Interviewer: The target is a type II toxin-antitoxin system PemK/MazF family toxin from Lactobacillaceae: MNGTNQYIPRKGDIVLINFNPSAGREIQKYRPALVVSNQKYARLTKLALVCPITHTANNRMTALGLLIKIKTPKVDGYINPLQFHTFDYVRRDMRQVGAVDKQILDQTLQVINDVVNANEV

The starting nanobody, numbered sequentially along its chain, is: QVQLVESGGGLVQAGGSLRLSCAASGFKVSLNSVAWFRRAPGKEREFVAYIALNGDKTEYTDSVKGRFTISRDHAKNTVSLQMNSLRPEDTAVYYCAKKKNIFSLEFDYWGQGTRVTVSA

Modelled complex:
């Protein structure tokens, strides 16, 4: 460790991230997310692509079967692959709190792939 | 290329059971939604059962609820339909189907079907 180690986000990591980096007047609000970009992307860009993890099985997205349920020792909820973001992981104070298995990661990536690659019409 | 091949159909007496299998190639059943449909003689294809990409969400047409169970086997890359308490009205050719992607309104890939006959 030695205080010089910087977390480099890895594909499949469950992280806590500050989704609200506003003017600093608000209480820091950390939310769980799944990292879907790899470490090389993180090193090159200082960014990580993430999907939020929420507690609520809501509505239309749940009915479509596109939210991916997870339960780990520290995080219980639903990965939303329809709402992916790119964040500066240092500025957003990203910290790892777990990882998903390959099946959960691959399901998430399949939905993102459809979002990005589906043709118009 | 995407292919779907159904098997396990046959002749069974009312009250009996059959297990249908849908072998998939060109895609992983663990990463895709899959449905079963059926077509009775002289009728249109009708929805029977569905399993979502995440595997937690399943749906059934009302007439088969409690009797049919859809499941998938990731290792064999198959989707199964366990059909219990079969009735003569379940007589049909059964098809498995897959959408092209999560935005498709219709199922784009279909198997050839497997025939199920339920005798009184």
């Amino acid at each position: 460790m030695n205080g010089t180690n910087q977390y480099i986000p890895r594909k499949g990591d469950i992280v806590l991230i500050n989704f609200n980096p506003s003017a600093g007047r608000e209480i820091q609000k950390y939310r769980p997310a799944l990292v879907v970009s790899n470490q090389k992307y993180a090193r090159l860009t200082k960014l990580a692509l993430v999907c939020p993890i929420t507690h609520t099985a809501n509505n239309r997205m749940t009915a479509l079967g596109l939210l991916i349920k997870i339960k780990t020792p520290k995080v219980d909820g639903y990965i939303n692959p329809l709402q992916f973001h790119t964040f500066d992981y240092v500025r957003r104070d990203m910290r790892q709190v777990g990882a998903v298995d390959k099946q959960i990661l691959d399901q998430t990536l399949q939905v993102i792939n459809d979002v990005v690659n589906a043709n118009e019409v | 290329q995407v292919q779907l091949v159904e098997s396990g159909g046959g002749l069974v007496q009312a009250g009996g059971s059959l297990r249908l299998s849908c072998a998939a190639s060109g895609f992983k059943v663990s990463l895709n939604s899959v449905a079963w449909f059926r077509r009775a003689p002289g009728k249109e294809r009708e929805f029977v059962a569905y399993i979502a990409l995440n595997g937690d969400k399943t749906e059934y047409t009302d007439s088969v609820k409690g009797r049919f169970t859809i499941s998938r086997d990731h290792a064999k890359n198959t989707v199964s339909l366990q059909m219990n308490s079969l009735r003569p009205e379940d007589t049909a050719v059964y098809y498995c189907a897959k959408k092209k992607n999560i935005f498709s309104l219709e199922f784009d890939y279909w198997g050839q079907g497997t025939r199920v006959t339920v005798s009184a």

Designer: The structures and binding changes here are all computed, not measured in a lab.

Interviewer: Is complex formation favoured or disfavoured by the binder replacements S30G/Y50R?

Designer: Disfavoured, in the prediction. In the parent sequence, S30 in CDR1 makes a backbone hydrogen bond to target Q107, and Y50 in CDR2 only grazes target L64. The variant cannot be placed reliably, so its contacts are unknown. Glycine may loosen the loop, or arginine may sit poorly beside a leucine. Neither is kept.

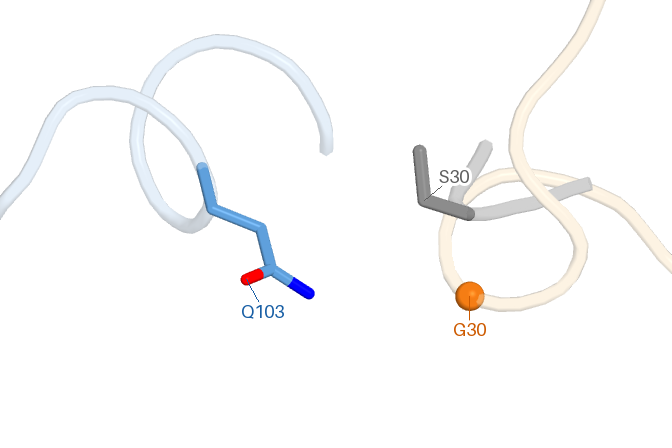
S30G is shown near target Q103, with the old side chain gray, the new one orange and target residues blue. In every panel, a dashed line is a polar contact in that particular model; the text goes by what most predictions agree on, which may be fewer bonds.

Interviewer: Might the K57Y/F103Y variant be expected to bind more poorly?

Designer: Yes, poorer binding is expected, so the parent sequence stays. K57 in CDR2 brushes target T62, A63 and G65, while F103 in CDR3 rests against target V115 and A118. A hydroxyl might be unwelcome on that nonpolar patch, but the variant's position is uncertain and either tyrosine could be responsible.

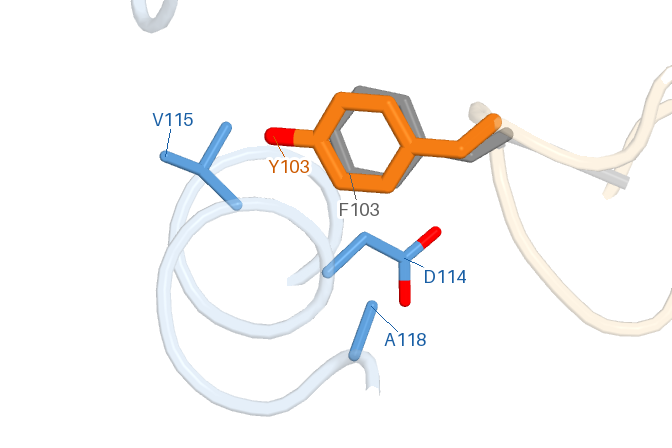
F103Y is shown with target D114, V115 and A118.

Interviewer: Does K57V/I102H bind less or more avidly than the parent sequence?

Designer: Far more avidly, by prediction, and both replacements carry forward. V57 settles against target G65, which lysine hardly reached. In CDR3, H102 keeps isoleucine's packing against target L66 and D114 and its backbone hydrogen bond to D114, and adds a side-chain bond to that aspartate.

Binder N54 and N101 gain hydrogen bonds to the backbones of target G65 and D114, respectively. Binder L53 trades target Q110 for I68, and binder F103 leaves target A118. A ring that both packs and donates a hydrogen bond plausibly suits this site, though valine may share the credit.

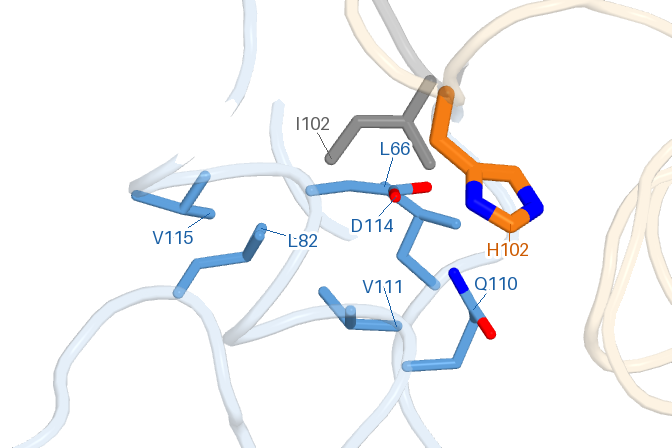
I102H is shown with target L66, Q110, V111 and D114 among its neighbours.

Interviewer: Does S30N/L53F favour or disfavour the complex?

Designer: It is predicted to disfavour it, and is dropped. N30 preserves the backbone bond to target Q107. In CDR2, F53 keeps leucine's contacts with target L66, I68 and Q107 and adds G65 and V111. However, binder A52 and N54 stop packing against target G65, and N54 loses its backbone-to-backbone bond there. The larger ring may displace its own loop.

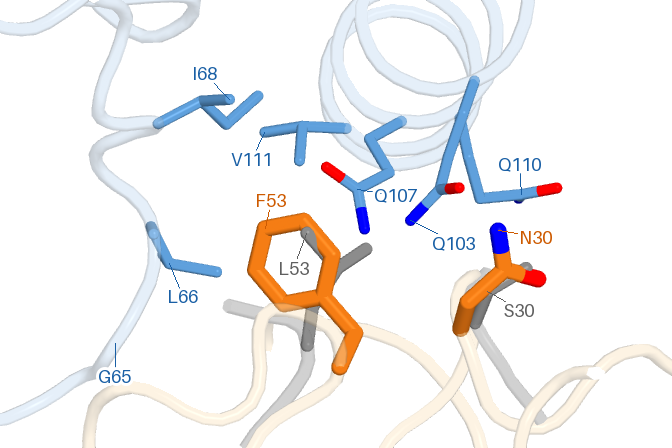
L53F and S30N are shown with target G65, L66, I68, Q107 and V111.

Interviewer: Might L53G/H102I bind more poorly?

Designer: Yes, much poorer binding is expected, and the parent sequence stands. Glycine removes the side chain lying against target L66, I68 and Q107, and isoleucine cannot make histidine's side-chain bond to target D114. No dependable arrangement emerges. Since the starting design has one with I102, losing leucine probably contributes.

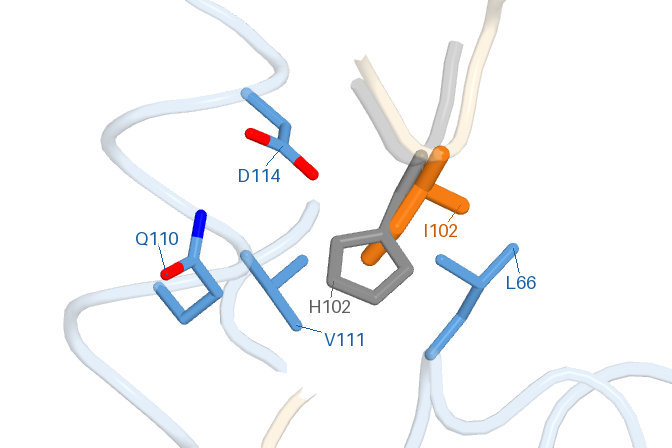
H102I is shown with target L66, Q110, V111 and D114.

Interviewer: Would S33A/V34M bind less or more avidly?

Designer: More avidly, as modelled, and it becomes the parent sequence. Neither CDR1 position touches the target consistently, before or after, so the contacts do not explain the gain.

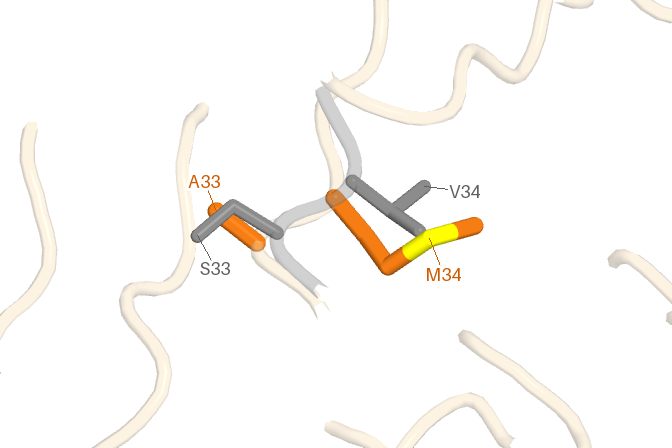
S33A and V34M are shown, with no target residue close enough to draw.

Interviewer: Is complex formation favoured or disfavoured by L31T/A52Q?

Designer: Disfavoured, the prediction says, so neither stays. T31 meets target D106, Q107 and Q110 just as leucine does. Q52 keeps alanine's contact with target G65, reaches L66 and hydrogen-bonds to the L64 backbone. Elsewhere, binder K28 gains a salt bridge to target D106 but approaches the like charge of target K102, and binder L53 loses target L66. Those costs may outweigh the new bonds.

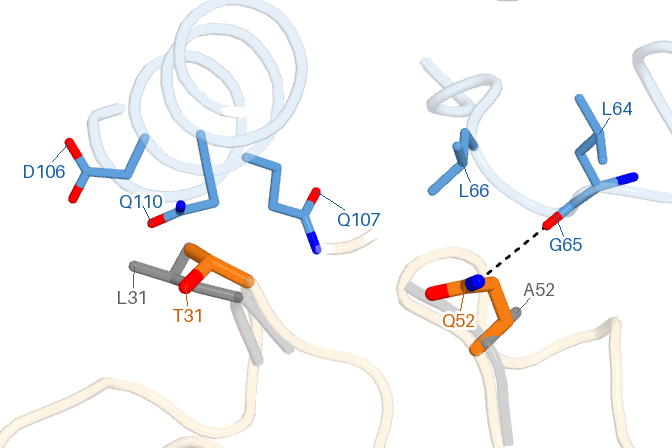
L31T and A52Q are shown with target L64, G65, L66, D106, Q107 and Q110.

Interviewer: Should we expect poorer binding from D56K/N101S?

Designer: No; predicted binding is similar, and the parent sequence is retained. D56 in CDR2 has no lasting contact, and K56 only skims target K69. In CDR3, serine leans on target D114 as asparagine does. The charge reversal seems too peripheral to matter much.

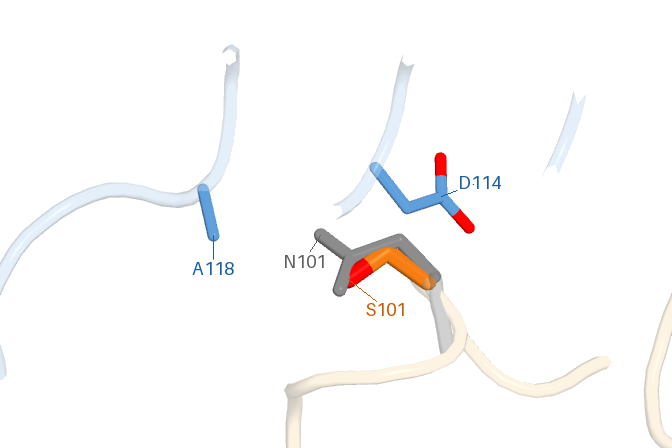
N101S is shown with target D114 and A118.

Interviewer: Can you tell me whether L53M/F103I binds less or more avidly?

Designer: Far less avidly, by prediction, so it is set aside. In the parent sequence, L53 lies against target L66, I68 and Q107, and F103 nestles among target L66, L82, V111, D114 and V115. The variant has no trustworthy placement. Both replacements remain hydrophobic, which suggests that shape matters at one or both sites.

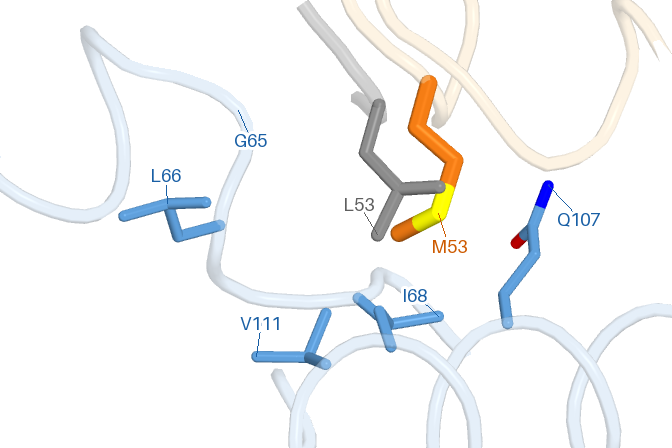
L53M is shown with target G65, L66, I68, Q107 and V111.

Interviewer: Does N32H/A52S favour or disfavour complex formation?

Designer: It is predicted to favour it, and both replacements are kept. N32 in CDR1 has no regular partner, whereas H32 reaches target Q110. S52 sits against target G65 as alanine does. Histidine's longer reach may extend the interface while serine stays small enough to fit, but their effects are not separated.

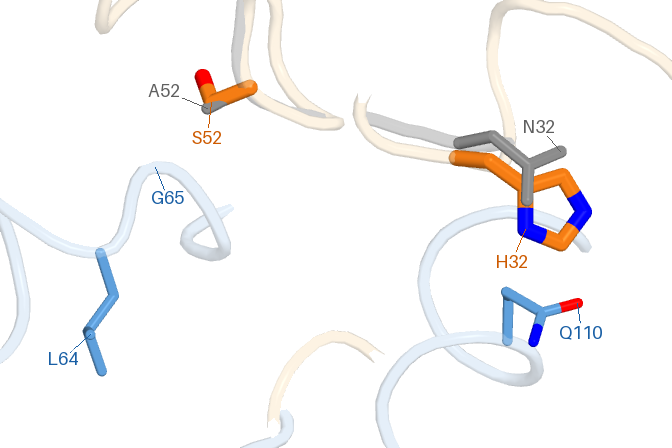
A52S and N32H are shown with target L64, G65 and Q110.

Interviewer: Might V57Q/H102K be expected to bind more poorly?

Designer: Yes, far more poorly in the prediction, and it is not kept. V57 contacts target A63 and G65, while H102 lies against target L66 and hydrogen-bonds to D114. Lysine could in principle pair with that aspartate, yet no reliable complex emerges. It may lack the ring's fit, or glutamine may spoil valine's compact packing.

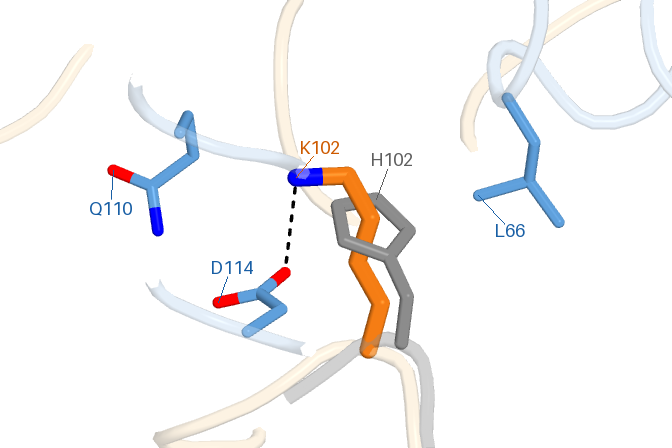
H102K is shown with target L66, Q110 and D114.

Interviewer: Is L31H/L53W a less or more avid binder than the parent sequence?

Designer: Much less avid, as computed, so the parent sequence remains. H31 keeps leucine's contacts with target D106 and Q107. W53 gives up target Q110, adds G65 and I68, and hydrogen-bonds to the G65 backbone. Meanwhile binder S30 loses its bond to target Q107, and target G65 loses both its packing with binder S52 and its backbone-to-backbone bond with binder N54. Like phenylalanine, tryptophan seems to gain contacts at its neighbours' expense.

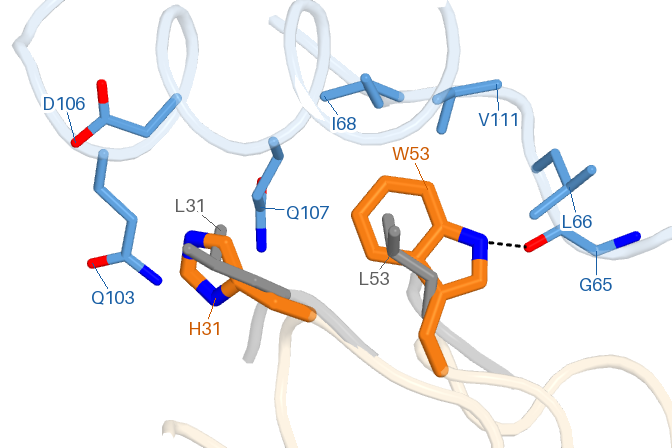
L53W and L31H are shown with target G65, L66, I68, D106, Q107 and V111.

Interviewer: Is the complex favoured or disfavoured by S30T/S52G?

Designer: Strongly disfavoured, by prediction, and both are dropped. T30 retains the backbone bond to target Q107, but G52 loses serine's hold on target G65. Binder L31 gains target Q110, while binder L53 leaves target Q110 and V111, and binder N54 no longer packs against target G65. Glycine may leave CDR2 too flexible, although threonine could contribute.

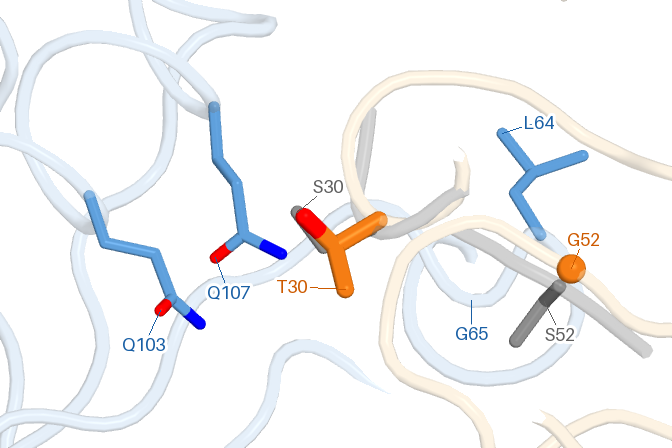
S30T and S52G are shown with target L64, G65, Q103 and Q107.

Interviewer: Would you expect H32N/F103H to bind more poorly?

Designer: Yes, much poorer binding is expected, so nothing carries forward. H32 touches target Q110, and F103 covers target L66, D114 and V115. The variant's contacts are unresolved. Earlier designs with N32 do settle on the target, so suspicion falls partly on putting a polar ring against a largely hydrophobic patch.

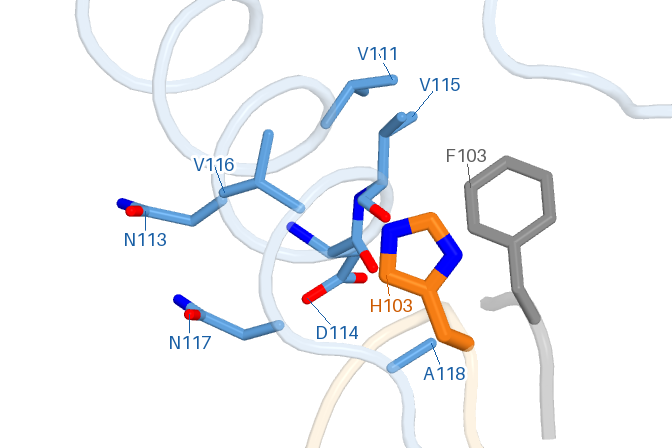
F103H is shown laid onto the earlier design's pose, near target V111, D114, V115 and A118.

Interviewer: Does N54F/N101S bind less or more avidly?

Designer: Far less avidly, according to the prediction, and it is discarded. N54 hydrogen-bonds to the backbone of target G65 and L67, which a phenylalanine side chain cannot do. N101 now bonds to the target D114 backbone and touches D114 and A118. The variant has no convincing placement. Since N101S appears tolerated alongside D56K, N54F is the likelier cause, though the parent sequence has changed since that step.

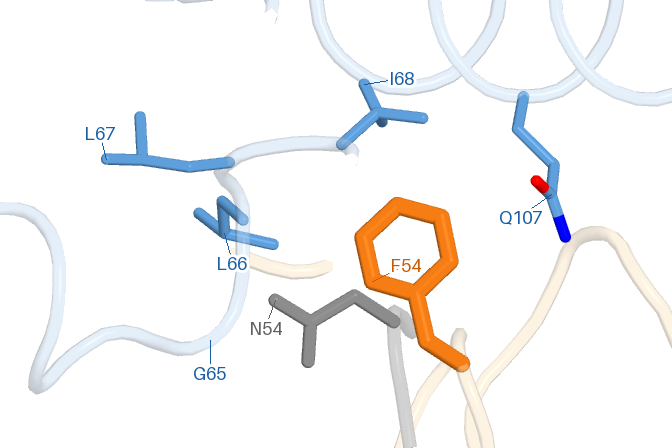
N54F is shown with target G65, L66, L67, I68 and Q107.

Interviewer: Is complex formation favoured or disfavoured by L53W/N101T?

Designer: Heavily disfavoured, as modelled, and the parent sequence holds. L53 fits against target L66, Q107, Q110 and V111, and N101 bonds to the target D114 backbone. The new contacts cannot be assigned. Crowding by tryptophan would agree with the other aromatic replacements at 53, but threonine might also forfeit asparagine's bond.

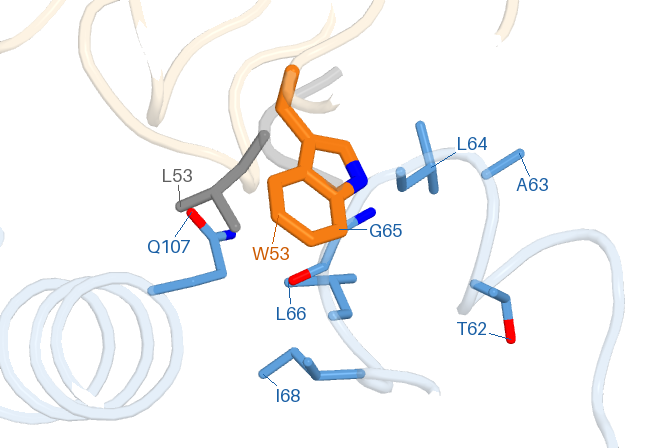
L53W is shown with target G65, L66, I68 and Q107 among its neighbours.

Interviewer: Which design ranks best overall?

Designer: The one carrying N32H/S33A/V34M/A52S/K57V/I102H, predicted to bind far better than the start, with a confidently modelled interface: QVQLVESGGGLVQAGGSLRLSCAASGFKVSLHAMAWFRRAPGKEREFVAYISLNGDVTEYTDSVKGRFTISRDHAKNTVSLQMNSLRPEDTAVYYCAKKKNHFSLEFDYWGQGTRVTVSA

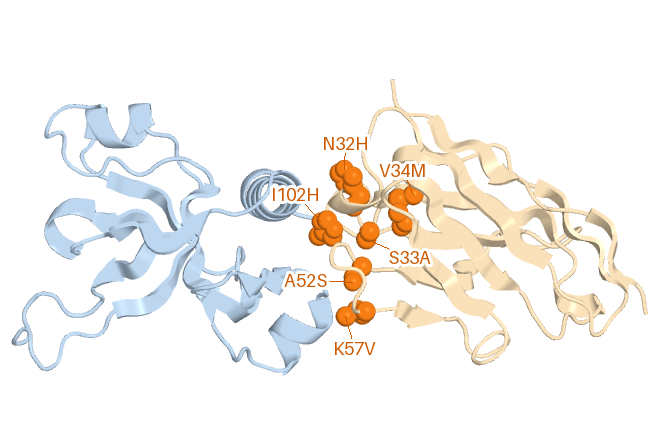
The whole final complex is shown with the target pale blue, the binder pale orange and side chains that differ from the start as orange spheres.

Interviewer: What does this target want from a binder?

Designer: The predictions favour gripping both the target's G65 to L67 loop and its helix from D106 to V115. In the binder's CDR2, that means a small residue such as serine at 52, leucine at 53 to bridge loop and helix, asparagine at 54 to bond with the target backbone, and compact valine at 57.

In CDR3, they favour histidine at 102 to pack and hydrogen-bond at target D114, flanked by a small polar residue at 101 and phenylalanine at 103. In CDR1, S30, L31 and H32 line the target helix, while A33/M34 helps without steady contact.

Because the replacements come in pairs, the warnings are inferences: avoid glycine at binder positions 30, 52 and 53, aromatic bulk at 53 and 54, and polar rings or isoleucine at 103. Extra contacts do not appear to pay when they disturb CDR2's fit against the target loop.